# Shaping an antibody Fv against a PemK/MazF family toxin

Our target was a type II toxin-antitoxin system PemK/MazF family toxin from a candidate division KSB1 bacterium: MRRGEIVLAVLPFTDLSEQKHRPALIVSSDSRIGDDVLVAFVTSYHGQVVFSTEVLLLDSDADFSQTRLKRSSVIKADKLFTIHKDLILGKIGTLSQHLMQQVDQCLRLALEL

The starting Fv, numbered sequentially along each chain, was: VH: EVQLVESGGGLVQPGGSLRLSCAASGFTISDFLMSWVRQAPGKGLEWVSVIFLDGDTYYADSVKGRFTISRHNSKNTLYLQMNSLRAEDTAVYYCARLKTGGFVWGQGTTVTVSS VL: DIVMTQSPSFLSASVGDRVTITCRASQGLDYDLLAWYQQKPGKAPKLLIYAADNLASGVPSRFSGSGSGTEFTLTISSLQPEDFATYYCQQNENLKALTFGQGTKLEIK

Predicted structure:
Amino acid sequence: MRRGEIVLAVLPFTDLSEQKHRPALIVSSDSRIGDDVLVAFVTSYHGQVVFSTEVLLLDSDADFSQTRLKRSSVIKADKLFTIHKDLILGKIGTLSQHLMQQVDQCLRLALEL
Amino acid sequence: EVQLVESGGGLVQPGGSLRLSCAASGFTISDFLMSWVRQAPGKGLEWVSVIFLDGDTYYADSVKGRFTISRHNSKNTLYLQMNSLRAEDTAVYYCARLKTGGFVWGQGTTVTVSS
Amino acid sequence: DIVMTQSPSFLSASVGDRVTITCRASQGLDYDLLAWYQQKPGKAPKLLIYAADNLASGVPSRFSGSGSGTEFTLTISSLQPEDFATYYCQQNENLKALTFGQGTKLEIK
């Protein structure tokens, strides 16, 4: 499991989705040791306000198909969770370098770094 | 090391009740998806029930209304309460944890429903 | 519920053979969350493949998985004596009903 991968995971909270799993972006360092990863939430985009700590990914974007996300989405760099690797059901896609650079900027903003 | 140890199986008459236990070690059961799977003699695997991290539960149609999955978090133990038992419930019952897209299994406990 | 159907139910093969087992889902698995297990008599099942084509830790490389959507395949490239067992597929796409195929018994010819 590598930074920039999009995974399908069983989250530790009540998830309102019918399928009981959710896409998430791995943002923890590849040099991290242990059984956990740090992930950022990925939610569906329905035209809501997108904050400066978030990255909008439209299904019309050139970078979209490699993510294998089902619809336009928002990557929430201010919604970070540590999850056990065993809760990851599988890798579904990967963010482009371009989008990952945008996520990096949002992470810096969210953490005041 | 992760271990799942089932117990509580035995011989029971039709219409009776039995509670299975699964003692977990090496991990905290409330942090993972836990399930019961059964296997009748000479038959295939049949999913029975699941309990989610948040406590939501789901059941196979064949056991709905008769079986209840639960857990006791401070004891790190999963349970299956089986009521109104029938001959077709005779099986080895496995405790399982979902890990990275697949089950990790206990050794199983045998339930025999017979007159 | 997603009904999983395996074929064949029964297979006889010799050491060194290439063996293929198929699993069909009654509806497509959007993320191909399909697992394969091996079970020997008197033992609990053992995970071989997860998410259609990922080899589980400690499983020999002669095992492989493929497929997507509704049709999935487990392949043993060169059958070994220890591979005679029963094989099951399981979908993990619908976590509210984690259904299995009926099994494929692989016997020595």

Every structure and every shift in binding was predicted computationally, and none was confirmed by measurement.

## Mutant 1

We began in VL, with asparagine 54 to threonine, glutamate 93 to alanine and lysine 96 to proline. Engineered into the starting design, our first parent, these changes greatly loosened predicted binding. VL Asn54 had made no lasting contact, but in CDR-L3 the Glu93 backbone had hydrogen-bonded to target His21, and Lys96 to the backbone of target Glu18. The mutant could not be docked reliably, so we could only suspect that proline distorted this loop.

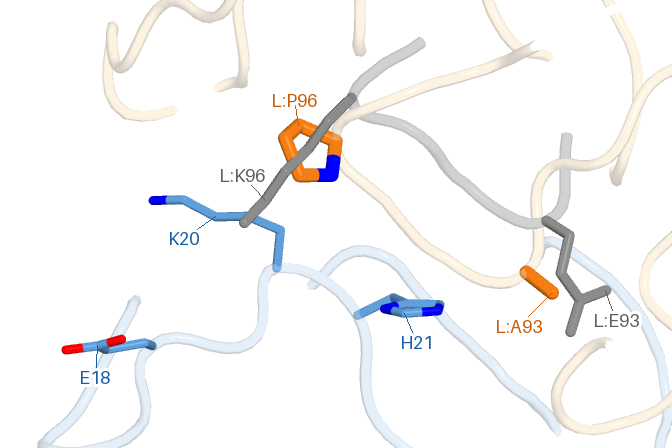
VL glutamate 93 to alanine and lysine 96 to proline, with old side chains gray, new ones orange, and target Glu18, Lys20 and His21 blue. Each close-up shows one of several predicted models, with close polar atoms joined by dashes; the discussion ignores those that don't recur across predictions.

## Mutant 2

Next came VH phenylalanine 32 to tryptophan, VH aspartate 54 to serine and VL tyrosine 31 to isoleucine. According to the prediction, this mutant bound far worse than the parent. VH Phe32 had rested against target His84, Asp86 and Leu87, VH Asp54 had formed a salt bridge with target Lys20, and VL Tyr31 had covered target Leu8, Lys70 and Ile92. Separate patches changed at once, and no dependable complex emerged to show which mattered.

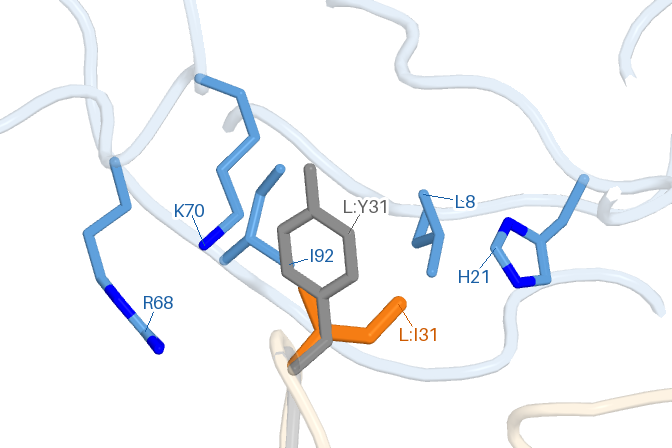
VL tyrosine 31 to isoleucine, laid onto the parent's pose, near target Leu8, Lys70 and Ile92.

## Mutant 3

With VH phenylalanine 52 to isoleucine and VL tyrosine 50 to phenylalanine, the modelled interaction suffered badly. VH Phe52, in CDR-H2, had lain against target Lys20, while VL Tyr50, in the framework, only grazed target Leu89. A flat ring may support lysine's long hydrocarbon stem better than a branched side chain does, although the mutant's placement was too uncertain to check.

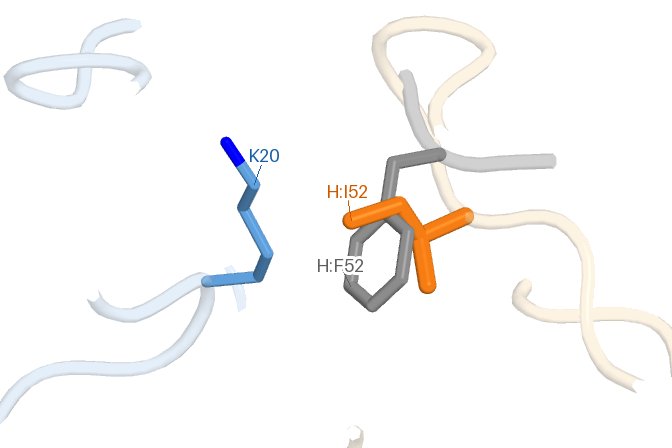
VH phenylalanine 52 to isoleucine, beside target Lys20.

## Mutant 4

Carrying VH leucine 53 to proline, VH threonine 100 to asparagine and VL tyrosine 31 to serine, the binder was severely impaired in predicted binding. VH Leu53 had met target Pro12 and Leu87, and VH Thr100 had hydrogen-bonded to target Asp86. No convincing arrangement was found. Serine was probably too small to replace the VL Tyr31 ring, but either VH change could also have hurt.

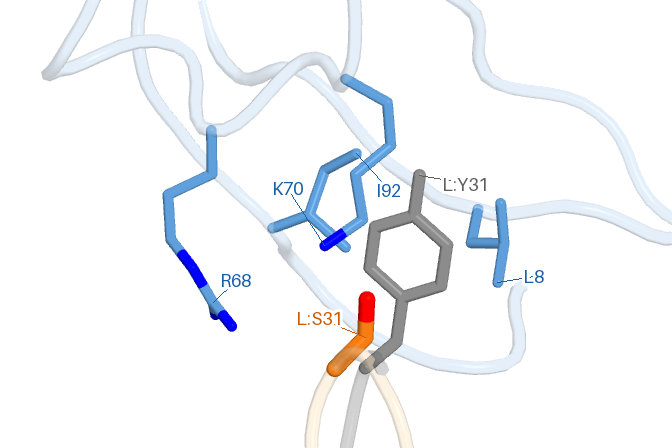
VL tyrosine 31 to serine, superimposed on the parent's pose, with target Leu8, Arg68, Lys70 and Ile92.

## Mutant 5

Here the changes were VH phenylalanine 32 to glutamine and VH aspartate 56 to tryptophan. Set against the parent, computed affinity came out far behind. Glutamine put a polar amide where a ring had met target His84 and Leu87, and tryptophan removed a charge that had paired with target Lys20. Either loss was a plausible cause, but the new complex remained unresolved.

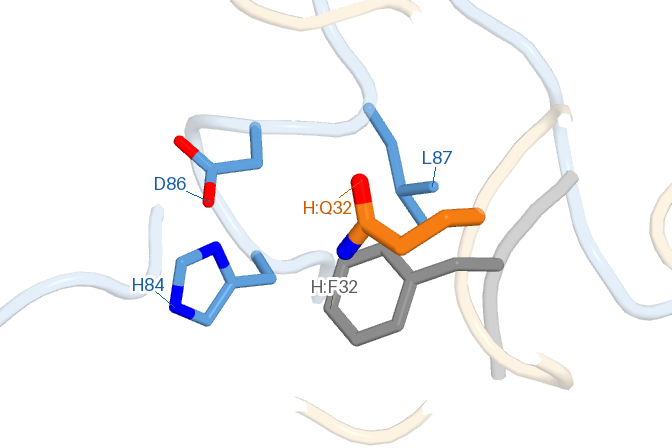
VH phenylalanine 32 to glutamine, with target His84, Asp86 and Leu87.

## Mutant 6

Introduced into the parent, VH leucine 53 to histidine and VL tyrosine 50 to histidine sharply weakened predicted binding. Both positions had faced hydrocarbon: target Pro12 and Leu87 for the leucine and, marginally, target Leu89 for the tyrosine. Polar imidazole rings may have suited those surfaces poorly, though we had no trustworthy geometry to inspect.

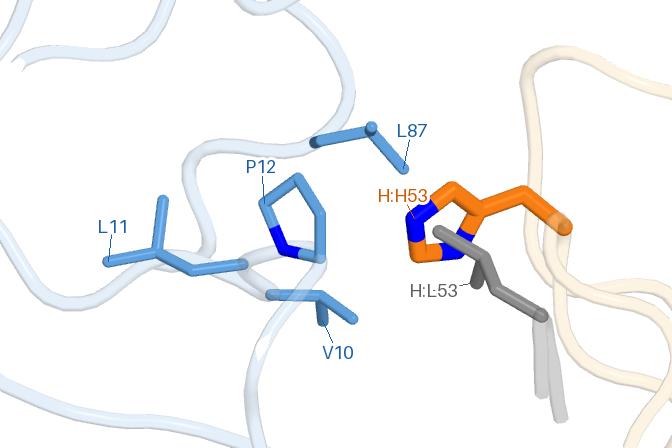
VH leucine 53 to histidine, among target Val10, Leu11, Pro12 and Leu87.

## Mutant 7

The mutant with VH phenylalanine 52 to alanine and VL alanine 51 to serine was predicted to bind much worse than the parent. The VH change stripped away the ring beside target Lys20, while the VL change added a hydroxyl in CDR-L2, at the edge of target Leu89. The binding mode was uncertain, but the result fitted a preference for a ring at VH 52.

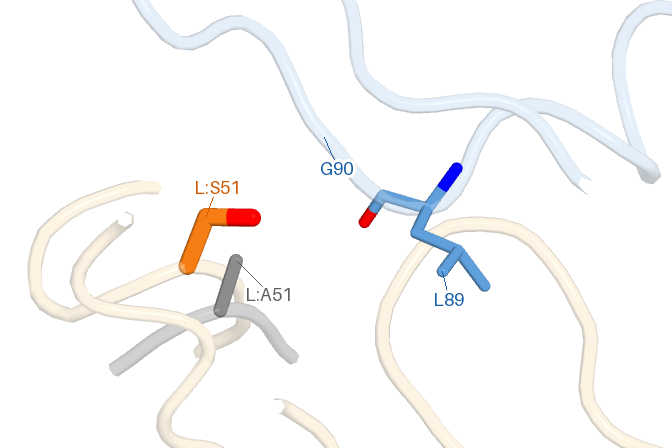
VL alanine 51 to serine, near target Leu89 and Gly90.

## Mutant 8

With VH phenylalanine 52 to tyrosine and VH threonine 100 to serine, the predicted interaction benefited, and this mutant became the parent. Tyrosine kept a ring against target Lys20. Serine, in CDR-H3, retained the backbone-to-backbone hydrogen bond with target Asp86, though threonine's additional bond to that residue disappeared. Nearby, VH Leu98 gained packing against target Leu87. Perhaps the smaller serine let the loop settle, but neither change could be credited alone.

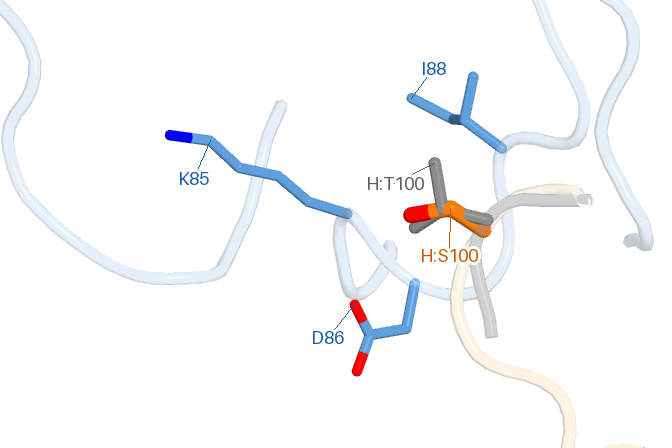
VH threonine 100 to serine, with target Lys85, Asp86 and Ile88.

## Mutant 9

Bearing VH aspartate 56 to tyrosine and VH leucine 98 to isoleucine, the Fv was greatly impaired in computed binding relative to its new parent. VH Asp56 had paired with target Lys20, and VH Leu98 had nestled among target Val10, Leu87 and Leu89. With no credible fit to examine, both the lost charge and isoleucine's branch near the backbone remained suspects.

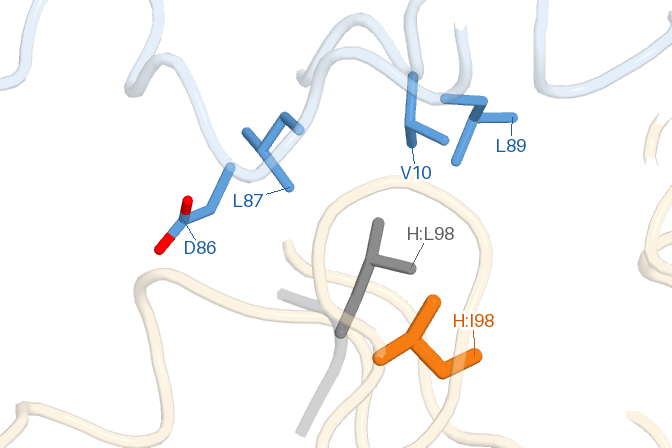
VH leucine 98 to isoleucine, among target Val10, Asp86, Leu87 and Leu89.

## Mutant 10

This mutant combined VH phenylalanine 32 to leucine, VH leucine 98 to isoleucine and VL leucine 33 to phenylalanine. Its predicted affinity fell far behind the parent's. VH Leu32 still met target His84 and Leu87, VL Phe33 reached beyond target Leu89 to Leu8 and Gly90, and VH Tyr52 picked up target Val10. But VH Ile98 only skimmed target Asp86, Leu87 and Leu89. The added contacts apparently could not make up for leucine's snug fit.

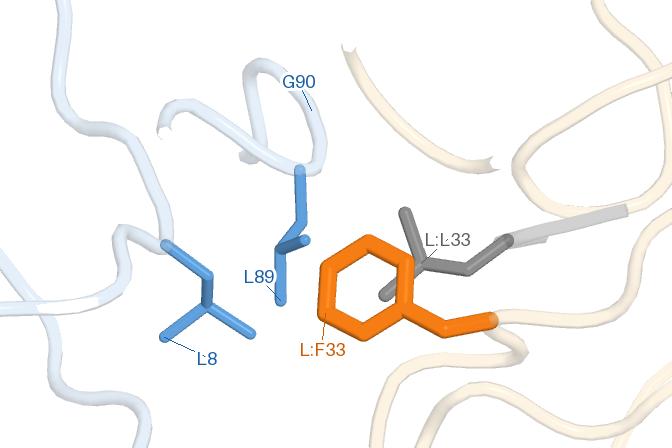
VL leucine 33 to phenylalanine, with target Leu8, Leu89 and Gly90.

## Mutant 11

Built into CDR-H1, VH phenylalanine 32 to tyrosine and VH leucine 33 to tyrosine greatly loosened modelled binding. VH Tyr32 gained a hydrogen bond to target Asp86 but left His84, while VH 33 had no stable contact before or after. Despite new packing elsewhere on target Val10 and Glu18, VH Leu98 lost target Leu87. That disturbed hydrophobic fit may have outweighed the new bond.

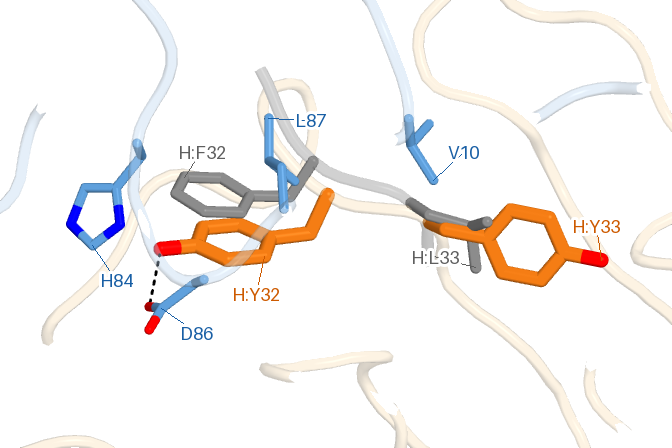
VH phenylalanine 32 to tyrosine and leucine 33 to tyrosine, with target Val10, His84, Asp86 and Leu87.

## Mutant 12

Then came VH tyrosine 52 to arginine and VL leucine 95 to valine. The prediction had this mutant binding far worse than the parent. Both original residues had pressed against target Lys20, and the leucine also against target His21. Arginine may have repelled the lysine, and valine may have fallen short, but the model gave no firm orientation to support either idea.

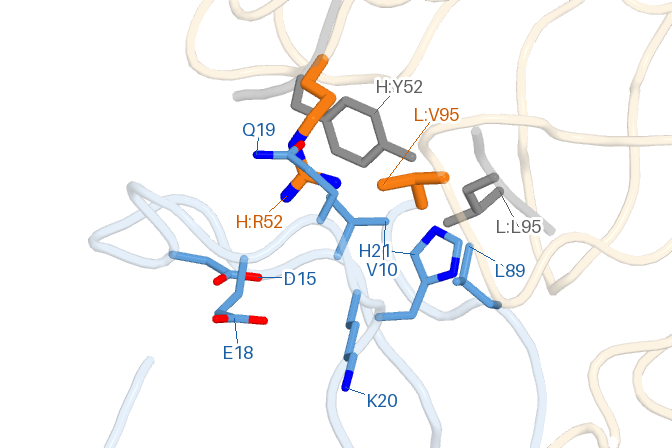
VL leucine 95 to valine and VH tyrosine 52 to arginine, around target Glu18, Lys20 and His21.

## Mutant 13

After VH aspartate 31 to glutamine and VL aspartate 30 to asparagine, the computed interaction was essentially unaffected, and the parent stayed. VH 31 merely brushed target Leu87 either way. VL Asn30 gave up aspartate's salt bridge to target Lys70 and its backbone hydrogen bond to target Arg68. Those links seemed dispensable, perhaps because water competes well for exposed polar groups.

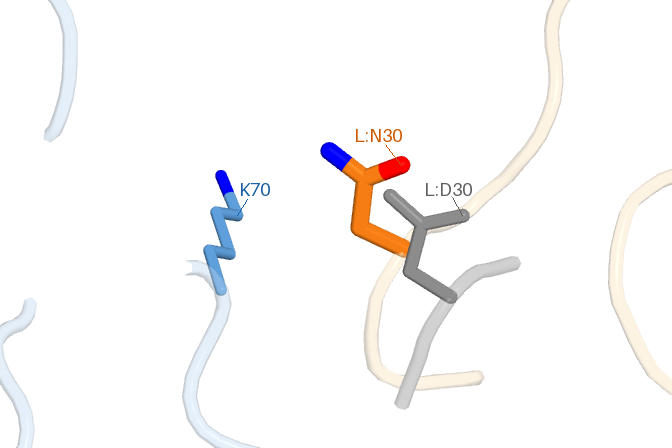
VL aspartate 30 to asparagine, beside target Lys70.

## Mutant 14

Carrying VH leucine 53 to lysine and VL lysine 96 to arginine, the binder was impaired in predicted binding. VH Lys53 lost leucine's hold on target Pro12 and Leu87, a nonpolar patch with little to offer a charge. VL Arg96 kept the hydrogen bond to the target Glu18 backbone, but lost the salt bridge with that residue and the packing against target Lys20. Conserving the charge had not conserved the contacts.

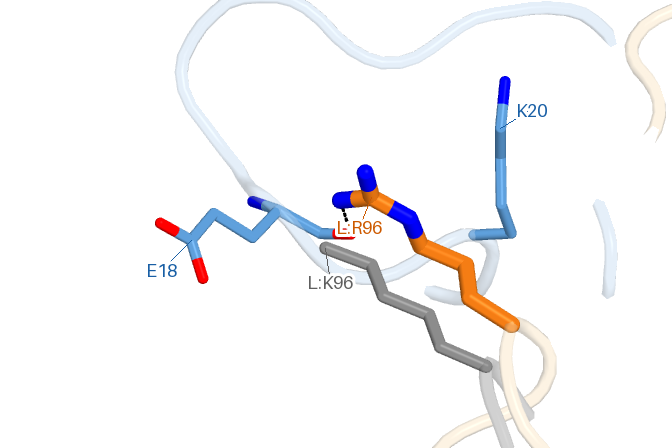
VL lysine 96 to arginine, with target Glu18 and Lys20.

## Mutant 15

With VL asparagine 92 to valine and VL glutamate 93 to valine, expected affinity came out ahead of the parent's, and both changes were carried forward. VL Val92 lightly touched target Leu89, where asparagine had made no steady contact. VL Val93 kept the hydrogen bond to target His21, which required only its backbone. Meanwhile, VL Tyr31 gained packing against target Arg68 and a hydrogen bond to that residue's backbone, so the benefit may have been partly indirect.

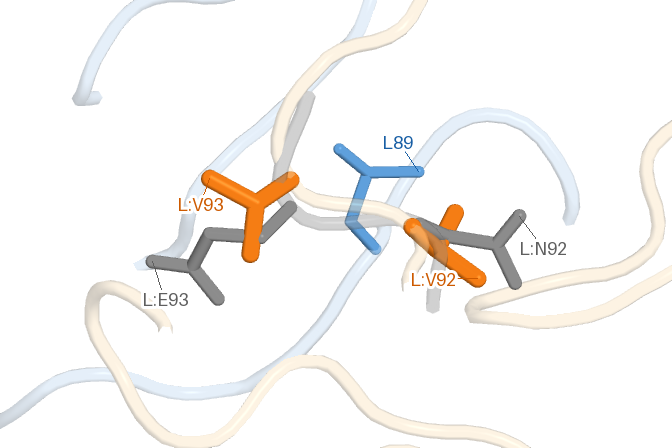
VL asparagine 92 to valine and glutamate 93 to valine, with target Leu89.

## Mutant 16

Engineered into that parent, VH tyrosine 52 to phenylalanine, VH aspartate 56 to glutamate and VL tyrosine 50 to threonine tightened predicted binding, and all three were kept. The restored VH Phe52 still lay against target Lys20, and VH Glu56 maintained the salt bridge there, though not aspartate's packing. VL Thr50 withdrew from target Leu89. Elsewhere, VH Ser100 gained a hydrogen bond to target Asp86, and VH Asp54 lost its bridge to target Lys20. These trades did not clearly explain the gain.

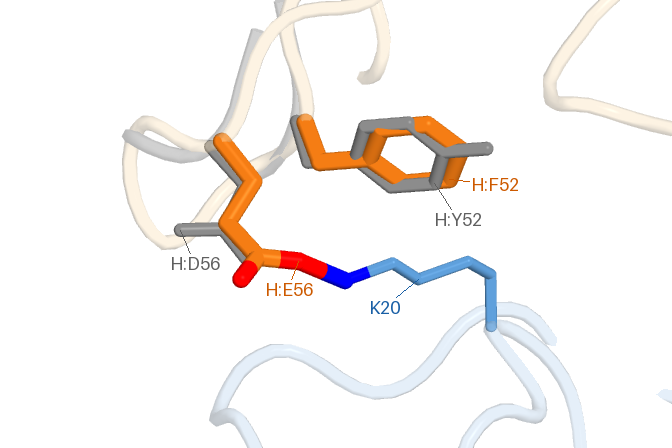
VH tyrosine 52 to phenylalanine and aspartate 56 to glutamate, beside target Lys20.

## Mutant 17

Here we had VH phenylalanine 32 to methionine, VH serine 100 to threonine and VL leucine 33 to tyrosine. By the prediction, the mutant bound far worse than the parent. VH Phe32 had covered target His84, Asp86 and Leu87, VH Ser100 had bonded to target Asp86, and VL Leu33 had met target Leu89. No reliable complex formed in the model. Since threonine had made similar bonds earlier, the lost VH ring or the bulky VL tyrosine seemed likelier causes.

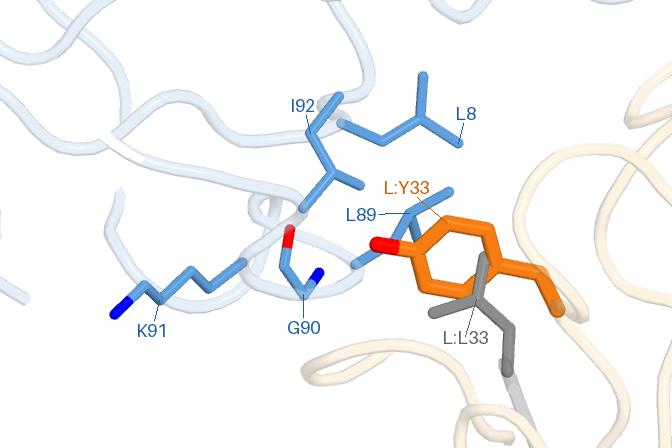
VL leucine 33 to tyrosine, near target Leu8, Leu89, Gly90 and Ile92.

## What the predictions favored

The best design overall was mutant 16: VH: EVQLVESGGGLVQPGGSLRLSCAASGFTISDFLMSWVRQAPGKGLEWVSVIFLDGETYYADSVKGRFTISRHNSKNTLYLQMNSLRAEDTAVYYCARLKSGGFVWGQGTTVTVSS VL: DIVMTQSPSFLSASVGDRVTITCRASQGLDYDLLAWYQQKPGKAPKLLITAADNLASGVPSRFSGSGSGTEFTLTISSLQPEDFATYYCQQVVNLKALTFGQGTKLEIK

It differed from the start by VH Glu56 and Ser100 and by VL Thr50, Val92 and Val93. It was predicted to bind far better, with a confidently modelled interface.

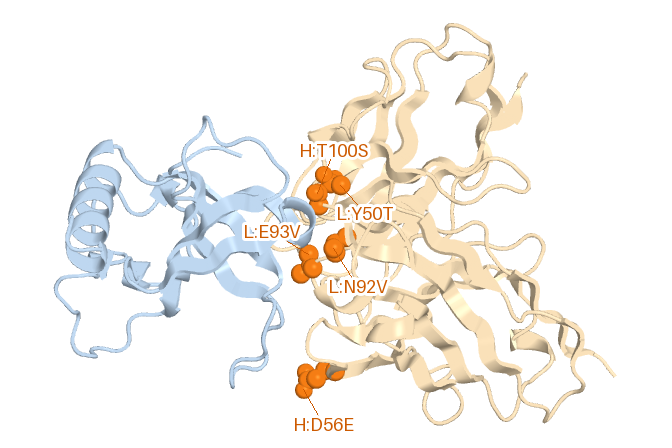
The final complex, with the target pale blue, the binder pale orange and side chains that differ from the start as orange spheres.

So what did this target want? The predictions favored closely fitted hydrophobic groups: VH Leu98 against target Val10, Leu87 and Leu89, flanked by leucines at VH 53 and VL 33 and phenylalanine at VH 32. Around target Lys20, they favored rings at VH 52 and 58 and an acid at VH 56, together with VL Leu95 and Lys96. Target Asp86 was held by the positive charge of VH Arg97 and by hydrogen bonds from the small VH Ser100, while VL Tyr31 spanned target Arg68, Lys70 and Ile92.

The mutants to avoid, by these predictions, were those that replaced VH Phe32 or VL Tyr31, removed the ring at VH 52 or the acid at VH 56, put isoleucine at VH 98, placed proline or polar groups at VH 53, or enlarged VL Leu33. Because changes always came in groups, each of these preferences remained an inference.